# Fitting a nanobody to a cold-shock domain

The surface this nanobody covers is a sheet of β-strands with exposed aromatic rings, bordered by charged side chains and loops. It belongs to the target, a cold-shock domain (CSD) containing protein. All structures and binding effects here are computed predictions, not experimental findings.

Target sequence: MPVGRVKWFNAEKGFGFIEHPGHPDVFAHYSAIKSQGFRKLNEGDEVEFEVEEGQRGKGPQAKNIVVTKAAPEGGNNSRPQRQSRW

Starting nanobody: EVQLVESGGGLVQAGGSLRLSCAASGFISDFLLEGWYRQAPGKQRVVVASITSGGNTFYSNSVKGRFTISRDNAKNTVYLQMNSLKPEDTAVYYCAKFSLSGRTSSGYVADYWGQGTQVTVSS

Structure prediction before any mutation:
Amino acid sequence: MPVGRVKWFNAEKGFGFIEHPGHPDVFAHYSAIKSQGFRKLNEGDEVEFEVEEGQRGKGPQAKNIVVTKAAPEGGNNSRPQRQSRW
Amino acid sequence: EVQLVESGGGLVQAGGSLRLSCAASGFISDFLLEGWYRQAPGKQRVVVASITSGGNTFYSNSVKGRFTISRDNAKNTVYLQMNSLKPEDTAVYYCAKFSLSGRTSSGYVADYWGQGTQVTVSS
Repeated sequence: MPVGRVKWFNAEKGFGFIEHPGHPDVFAHYSAIKSQGFRKLNEGDEVEFEVEEGQRGKGPQAKNIVVTKAAPEGGNNSRPQRQSRW
Repeated sequence: EVQLVESGGGLVQAGGSLRLSCAASGFISDFLLEGWYRQAPGKQRVVVASITSGGNTFYSNSVKGRFTISRDNAKNTVYLQMNSLKPEDTAVYYCAKFSLSGRTSSGYVADYWGQGTQVTVSS
């Protein structure tokens, strides 16, 4: 089962990327998240997932993403201000 | 350059329906995702519905069961069918399309936004 770490996830736009060691980053969309009630990933979450190769060379996409270890900062709400990407 | 043009907005009474269209003027070869987003006065823009290049869909909880996103590849157009409209659906609706900006930019995504179309639902 592929494992990786969430590189970033934009909840407004509904997608992000997973770092997959030794492989290209993997696109992650809300629809691929297998957690009940939560459709959000946080930077630094450790995840298990499946990789689907993109059609027509569009790169890998994640399927059936499960958070296996939540990032420490996401649980305490004490993290320093993050840089906005948008 | 790709341009996105929304249409189909307007004033409608609660319980009514509207169909939004988003026509794209060009092709994006490394397209990842497109969808509909809305911004009510004084609030942040939020996702309403999106569809991946592979056809997987997402709906926010507030619209699930009432709105349907679909794509017509022949017309290069994405639609949002909005049924059972409520006053809280009042917002400017934007279509957007997202692509990778080259192979080195997995942490950076190029985005294309339309100008927005107003939807007003009266009670």

Residues are numbered sequentially along each chain, without an antibody numbering scheme. Of the binder's three recognition loops, CDR1 starts against target Phe15, Phe27 and His29, and CDR2 against target His29 and Tyr30. CDR3 covers target Trp8, Phe15 and Phe17 and, along with the framework, meets target Lys13.

## The three loops and the polar rim

When you put aspartate in place of Asn56 in the binder, predicted affinity rises. The asparagine only grazes target His29 and Ser31, whereas the aspartate forms a salt bridge with target Lys63 and a hydrogen bond with Gln61. These apparently outweigh repulsion from nearby target Glu52. This design becomes the template, the best so far and the base for further changes.

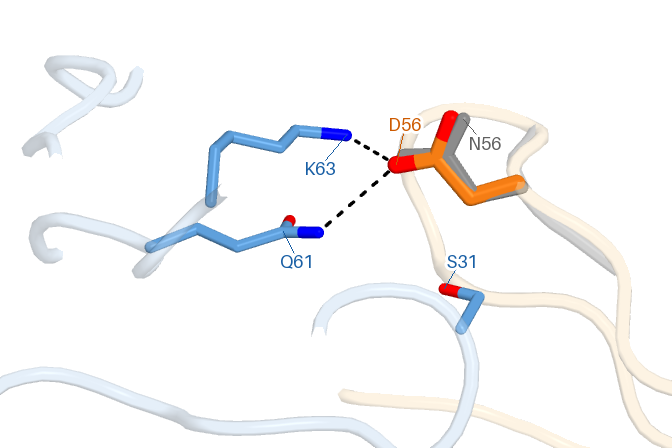
Aspartate (new side chain, orange) in place of Asn56 (old, gray), with target Ser31, Gln61 and Lys63 (blue). Only one of the repeated predictions is pictured each time, with dashes for its possible hydrogen bonds; the text goes by what most predictions agree on, which may be fewer bonds.

With valine in place of Leu33, tyrosine in place of Thr104, glycine in place of Ser105 and glutamate in place of Asp111, the interface is predicted to strengthen. Binder Thr104 has no stable partner, but the broad tyrosine ring lies against target Phe17, Asp25, Gly59 and Pro60, and its hydroxyl bonds to the Pro60 backbone. That may explain the gain, though no change is isolated. All four enter the template.

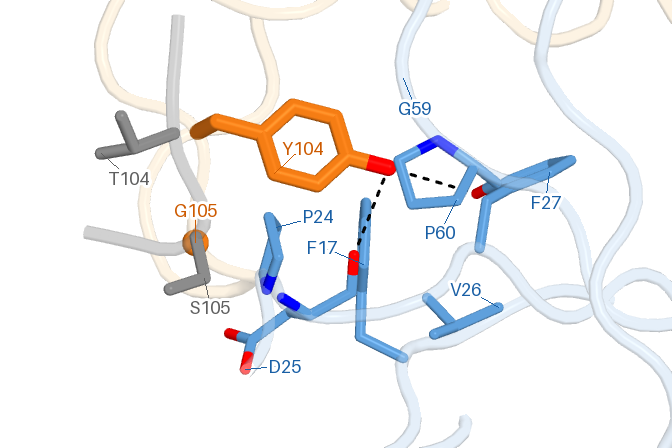
Tyrosine in place of Thr104 and glycine in place of Ser105, with target Phe17, Asp25, Gly59 and Pro60.

The design with asparagine in place of both Asp30 and Gly54, and isoleucine in place of Thr57, outperforms the template in predicted binding. Position 54 is the likeliest contributor: glycine has no side chain to offer, while the new amide hydrogen-bonds to target Glu52 and Gln61. The other two positions make little contact. All three changes carry forward.

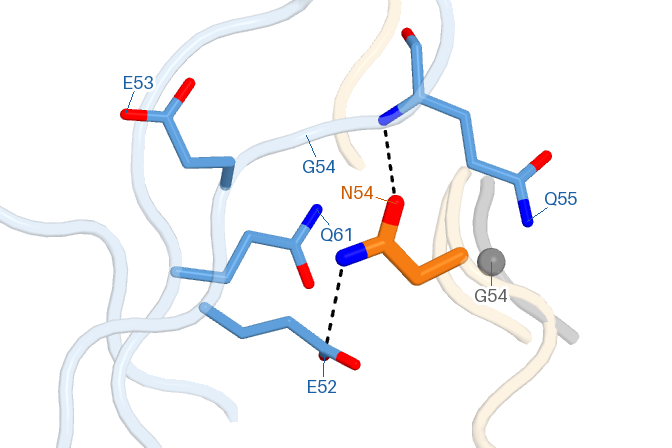
Asparagine in place of binder Gly54, with target Glu52, Gln55 and Gln61.

With isoleucine in place of Phe31, alanine in place of both Ser99 and Ser101, and arginine in place of Ala110, the modelled complex is tighter than the template's. None of the new residues touches the target consistently, so their contacts do not explain the gain. This becomes the template. In its model, binder Tyr104 lies against target Gly57, and framework residues Gln44, Val46 and Val47 meet target Glu12.

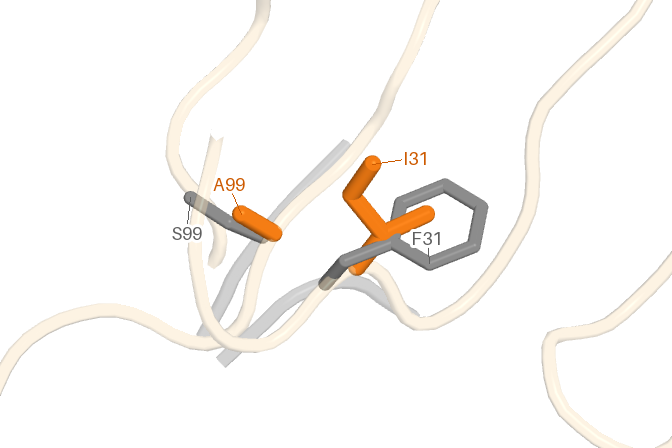
Isoleucine in place of Phe31 and alanine in place of Ser99, with no target residue close enough to draw.

## The aromatic face and its borders

When you put leucine in place of Val33, aspartate in place of both Asn54 and Glu111, and serine in place of Gly105, predicted affinity falls. Binder position 54 loses its hydrogen bond to target Glu52, as expected when an amide becomes a carboxylate. Leucine touches target His29 instead of Phe27, and the framework lets go of target Glu12. Any of these could contribute, and the template stays.

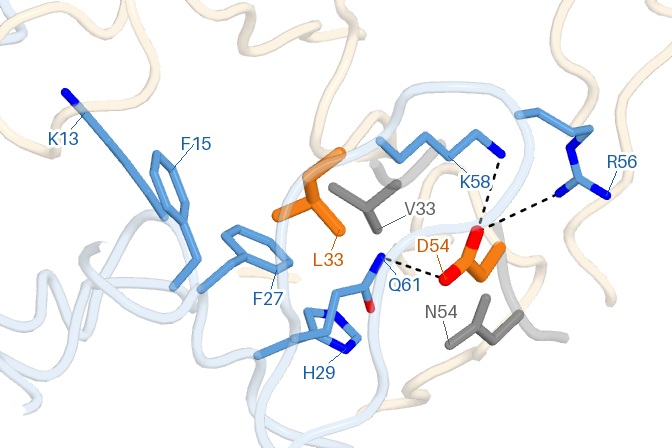
Aspartate in place of Asn54 and leucine in place of Val33, with target Phe15, Phe27, His29 and Gln61.

With valine in place of Leu32, methionine in place of Leu100, alanine in place of Tyr104 and tyrosine in place of Ser106, the predicted interface is about as strong as before. Valine and methionine preserve hydrophobic contact with target Phe27 and Phe17, respectively. Position 104 trades target Gly57 for Pro24, suggesting that its tyrosine is dispensable in this combination. The changes are not kept.

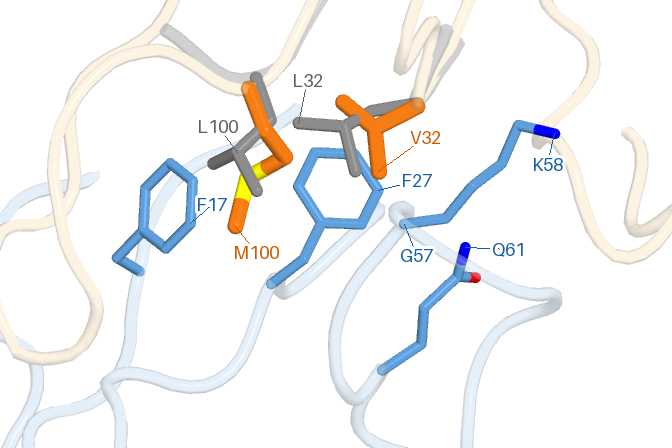
Valine in place of Leu32 and methionine in place of Leu100, with target Phe17 and Phe27.

The design with glycine in place of Asn54, asparagine in place of Asp56, serine in place of Gly105 and alanine in place of Ser106 roughly matches the template in predicted binding. Positions 54 and 56 give up their bonds to target Glu52, Gln61 and Lys63. The new serine may compensate by touching target Pro24 and bonding to the Asp25 backbone. The template is retained.

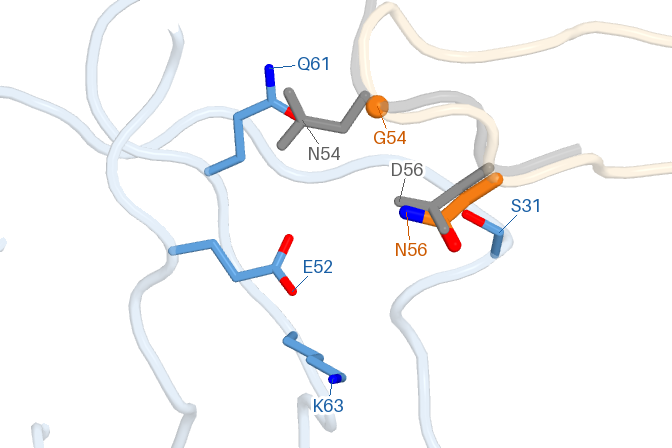
Asparagine in place of Asp56 and glycine in place of Asn54, with target Glu52, Gln61 and Lys63.

With leucine in place of Phe58, threonine in place of Gly105 and proline in place of Gly107, the modelled complex is looser than the template's. Leucine still reaches target Tyr30, but CDR3 loses its backbone hydrogen bonds to target Lys7 and Trp8. Proline restricts the backbone and lacks an amide hydrogen, so it may suit this stretch poorly.

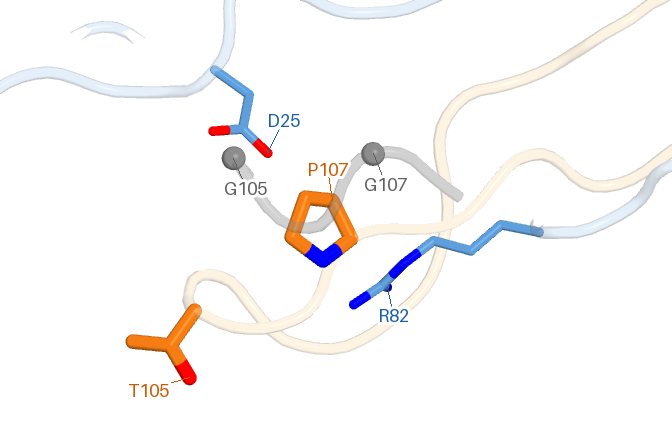
Proline in place of Gly107 and threonine in place of Gly105, with target Asp25 and Arg82 and the old binder overlaid on the new pose.

When you put methionine in place of Val33, aspartate in place of Ser53, tyrosine in place of Ser106 and isoleucine in place of Gly107, predicted affinity falls sharply. The aspartate gains a salt bridge with target Lys58, but the binder's backbone bonds to target Lys7 and Trp8 disappear again. Bulky side chains may keep CDR3 from lying close to that strand.

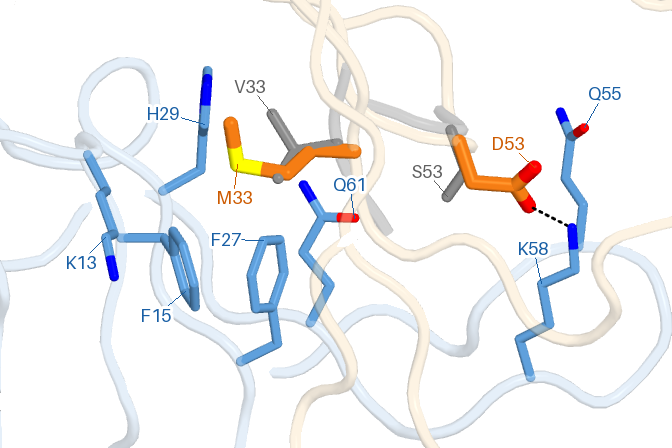
Methionine in place of Val33 and aspartate in place of Ser53, with target Phe15, Phe27, His29 and Lys58.

With glutamine in place of Leu32, glycine in place of both Asp56 and Phe98, and proline in place of Val109, the interface is predicted to become much weaker. The glycines remove the salt bridge to target Lys63 and the ring that rests against target Lys13 and Phe15, probably leaving a gap. A new bond from the glutamine to the backbone of target Gly59 does not appear to repay those losses.

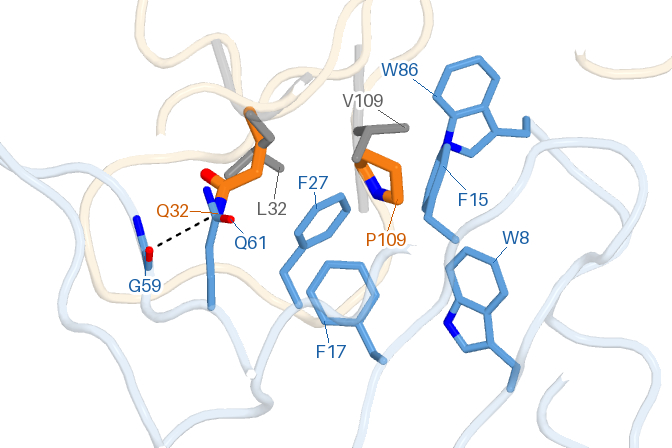
Glutamine in place of Leu32 and proline in place of Val109, with target Trp8, Phe15, Phe27 and Gly59.

The design with asparagine in place of Leu32, glutamine in place of Asn54, leucine in place of Phe58 and tyrosine in place of Gly105 falls far short of the template in predicted binding. The tyrosine settles against target Phe17, Asp25, Gly59 and Pro60, so filling that patch is no guarantee of improvement. Possible costs include the lost hydrogen bonds at position 54, a polar amide against target Phe27 and reduced framework contact.

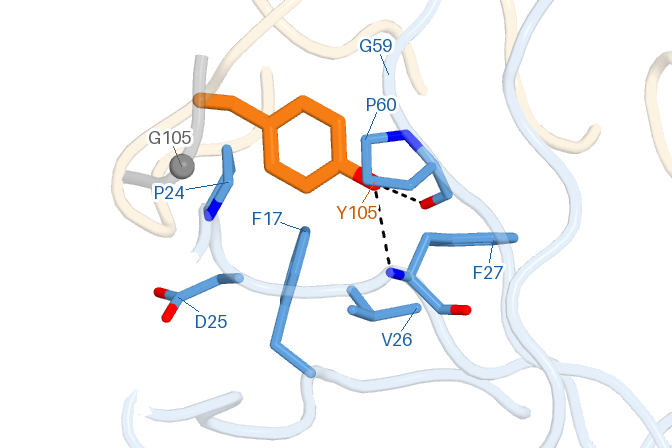
Tyrosine in place of Gly105, with target Phe17, Asp25, Gly59 and Pro60.

With leucine in place of Val33, aspartate in place of Asn54 and serine in place of Gly105, the complex is expected to hold less tightly than the template's. These changes appeared earlier alongside aspartate at 111, so that fourth change is not needed for a loss. Binder Asp54 sits near the like charge of target Glu52, and leucine again leaves target Phe27. Their effects cannot be separated here.

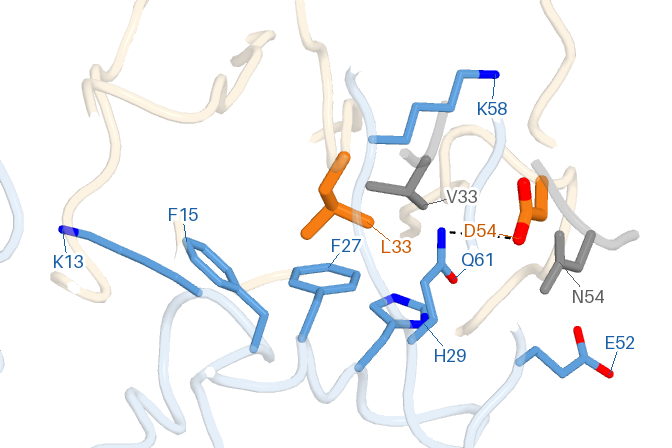
Leucine in place of Val33 and aspartate in place of Asn54, with target Phe15, Phe27, His29 and Glu52.

## CDR2 and the neighbouring framework

When you put histidine in place of Ser50, threonine in place of Asn54 and lysine in place of Gly107, predicted affinity falls. Histidine keeps the hydrogen bond to target His29, but threonine only brushes target Gln61, and lysine leans on target Trp8 without glycine's backbone bond. The whole binder shifts and its framework loses target Glu12, making the cause hard to localize.

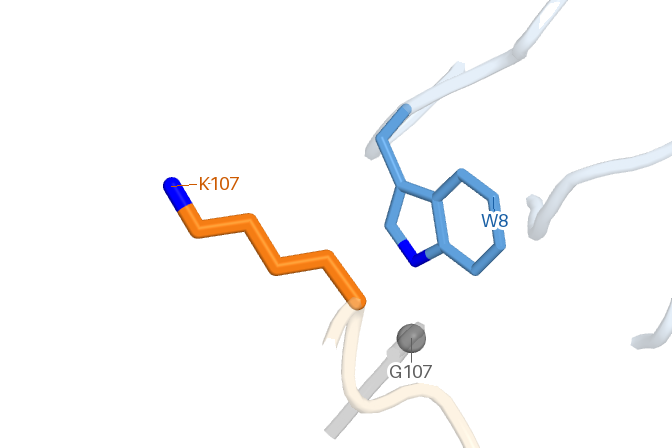
Lysine in place of Gly107 beside target Trp8, with the old binder overlaid on the new pose.

With arginine in place of Ser50 as the only change, the predicted interface becomes much weaker. The small serine hydrogen-bonds to target His29. Arginine instead reaches target Lys13, Gly14 and Tyr30, bonding to the Lys13 backbone, while the binder's framework loses its hold on target Glu12. The long, charged side chain seems to make its own contacts at its neighbours' expense.

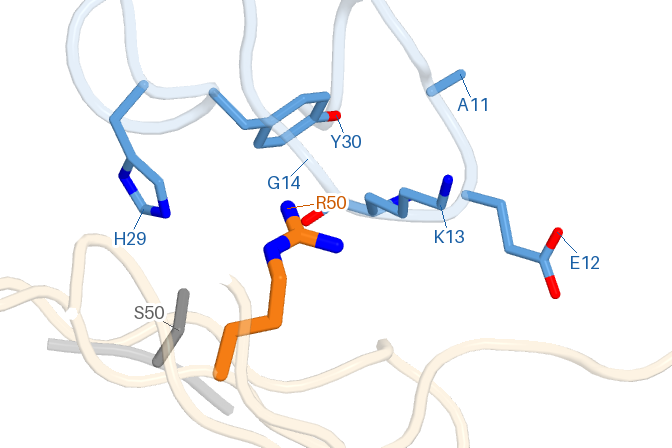
Arginine in place of Ser50, with target Glu12, Lys13, Gly14, His29 and Tyr30.

The design with tyrosine in place of Asn54 is about level with the template in predicted binding. The amide's hydrogen bonds give way to a ring spread over target Glu52, Glu53, Lys58 and Gln61, plus a bond to the backbone of target Gly59. This looks like an even trade at a site with room to spare. The template keeps asparagine.

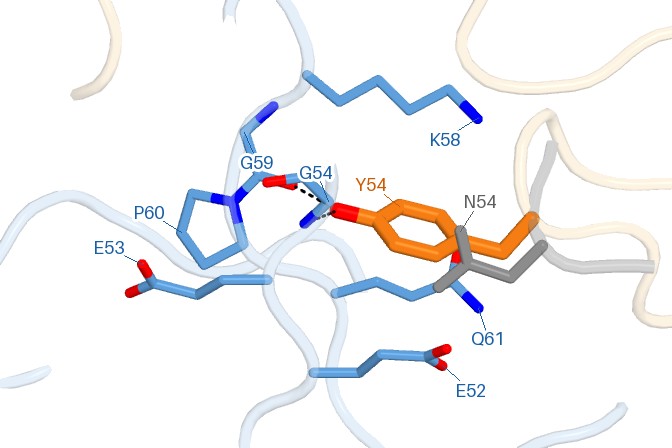
Tyrosine in place of Asn54, with target Glu52, Glu53, Lys58, Gly59 and Gln61.

## Around target Lys58 and Gln61

With aspartate in place of Ile31, proline in place of Leu100, leucine in place of Ala101 and serine in place of Gly105, the modelled complex is less tight than the template's. Aspartate adds a salt bridge to target Lys58, but position 100 no longer covers target Phe17, and binder Asn54 loses its bond to target Gln61. The lost contacts, or proline's constraint on CDR3, may outweigh the new charge pair.

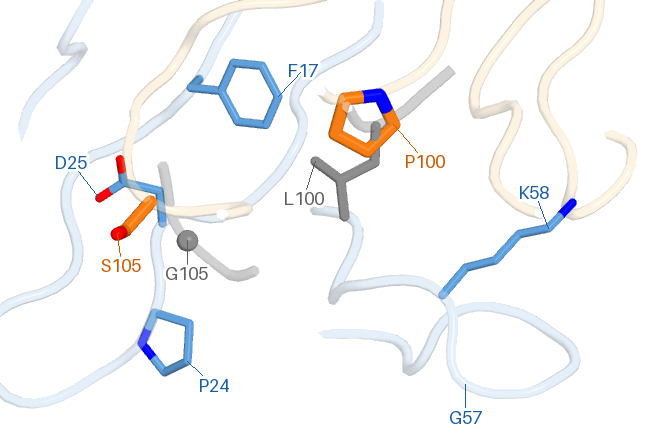
Serine in place of Gly105 and proline in place of Leu100, with target Phe17, Pro24 and Asp25.

When you put asparagine in place of Ser53, leucine in place of Asn54, glutamine in place of Phe58 and aspartate in place of Glu111, predicted affinity drops steeply. Leucine touches target Glu52 and Gln61, but its side chain cannot hydrogen-bond to them. Glutamine meets target Tyr30 without an aromatic ring, and the framework releases target Glu12. Each could matter, while positions 53 and 111 keep their interactions.

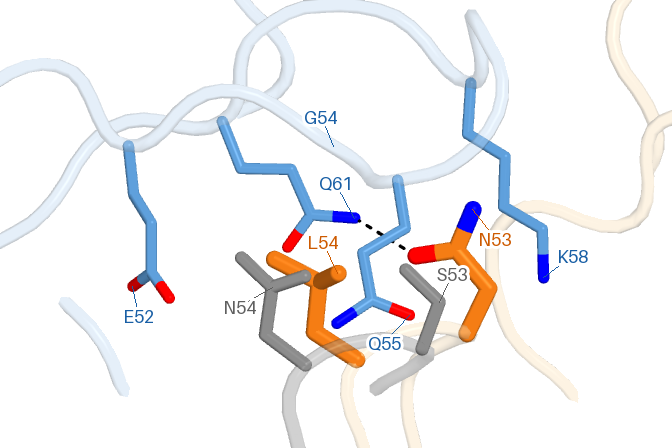
Leucine in place of Asn54 and asparagine in place of Ser53, with target Glu52, Lys58 and Gln61.

With tyrosine in place of both Asn30 and Phe98, threonine in place of Asn54 and leucine in place of Gly107, the interface is predicted to weaken greatly. Threonine bonds to target Lys63 instead of Glu52 and Gln61, and binder Tyr98 keeps the old ring's partners. The binder shifts, however, losing the backbone bond to target Trp8 and the contact between its Leu100 and target Phe17. A displaced CDR3 is one plausible cause.

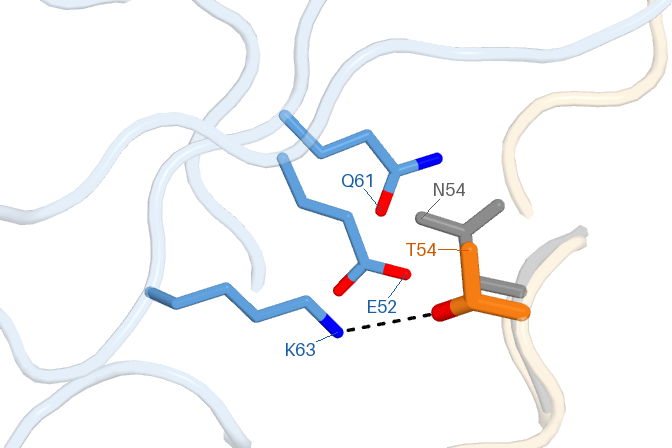
Threonine in place of Asn54, with target Glu52, Gln61 and Lys63.

## The whole interface

The best design overall is the fourth, which accumulates the first four sets of changes. It is predicted to bind far better than the starting nanobody, with moderate confidence in the modelled interface.

Its sequence: EVQLVESGGGLVQAGGSLRLSCAASGFISNILVEGWYRQAPGKQRVVVASITSNGDIFYSNSVKGRFTISRDNAKNTVYLQMNSLKPEDTAVYYCAKFALAGRYGSGYVREYWGQGTQVTVSS

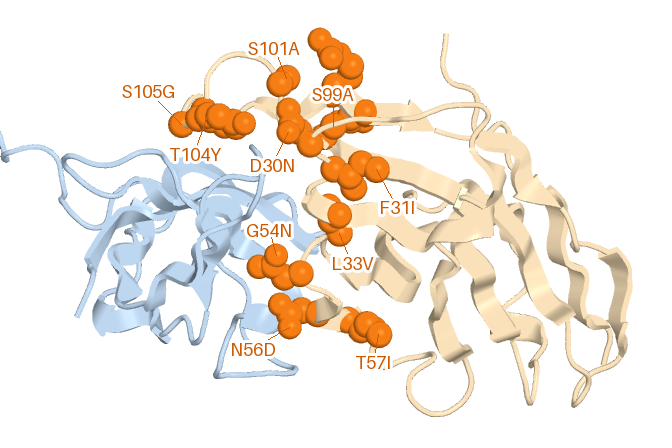
The whole complex, with the target pale blue, the binder pale orange and side chains that differ from the start as orange spheres.

The predictions favor hydrophobic cover for the target's aromatic face. Binder Leu32, Val33, Phe98, Leu100 and Val109 lie over target Phe15, Phe17 and Phe27, while binder Phe58 meets target Tyr30. Valine at 32 and methionine at 100 are tolerated in one combination. Every design replacing binder Phe58 or Phe98 fares worse, though always with other changes present.

At the rim, the models favor polar partners. Binder Asp56, facing target Lys63, is the only gain traced to a single change, although a design that reverts it among other changes holds level. Binder position 54 accepts asparagine or tyrosine, while designs with aspartate there, near target Glu52, lose ground. An acidic residue at binder position 111 pairs with target Lys13, and the framework rests against target Glu12.

Elsewhere, the predictions favor small residues. Binder Ser50 suits target His29, and arginine there is the clearest thing to avoid. Binder Gly107 bonds through its backbone to target Trp8, and every design replacing it loses both that bond and predicted affinity, although none tests the change alone. The safest choice in these models is to keep both positions small, avoiding bulk that adds local contacts while disturbing those around it.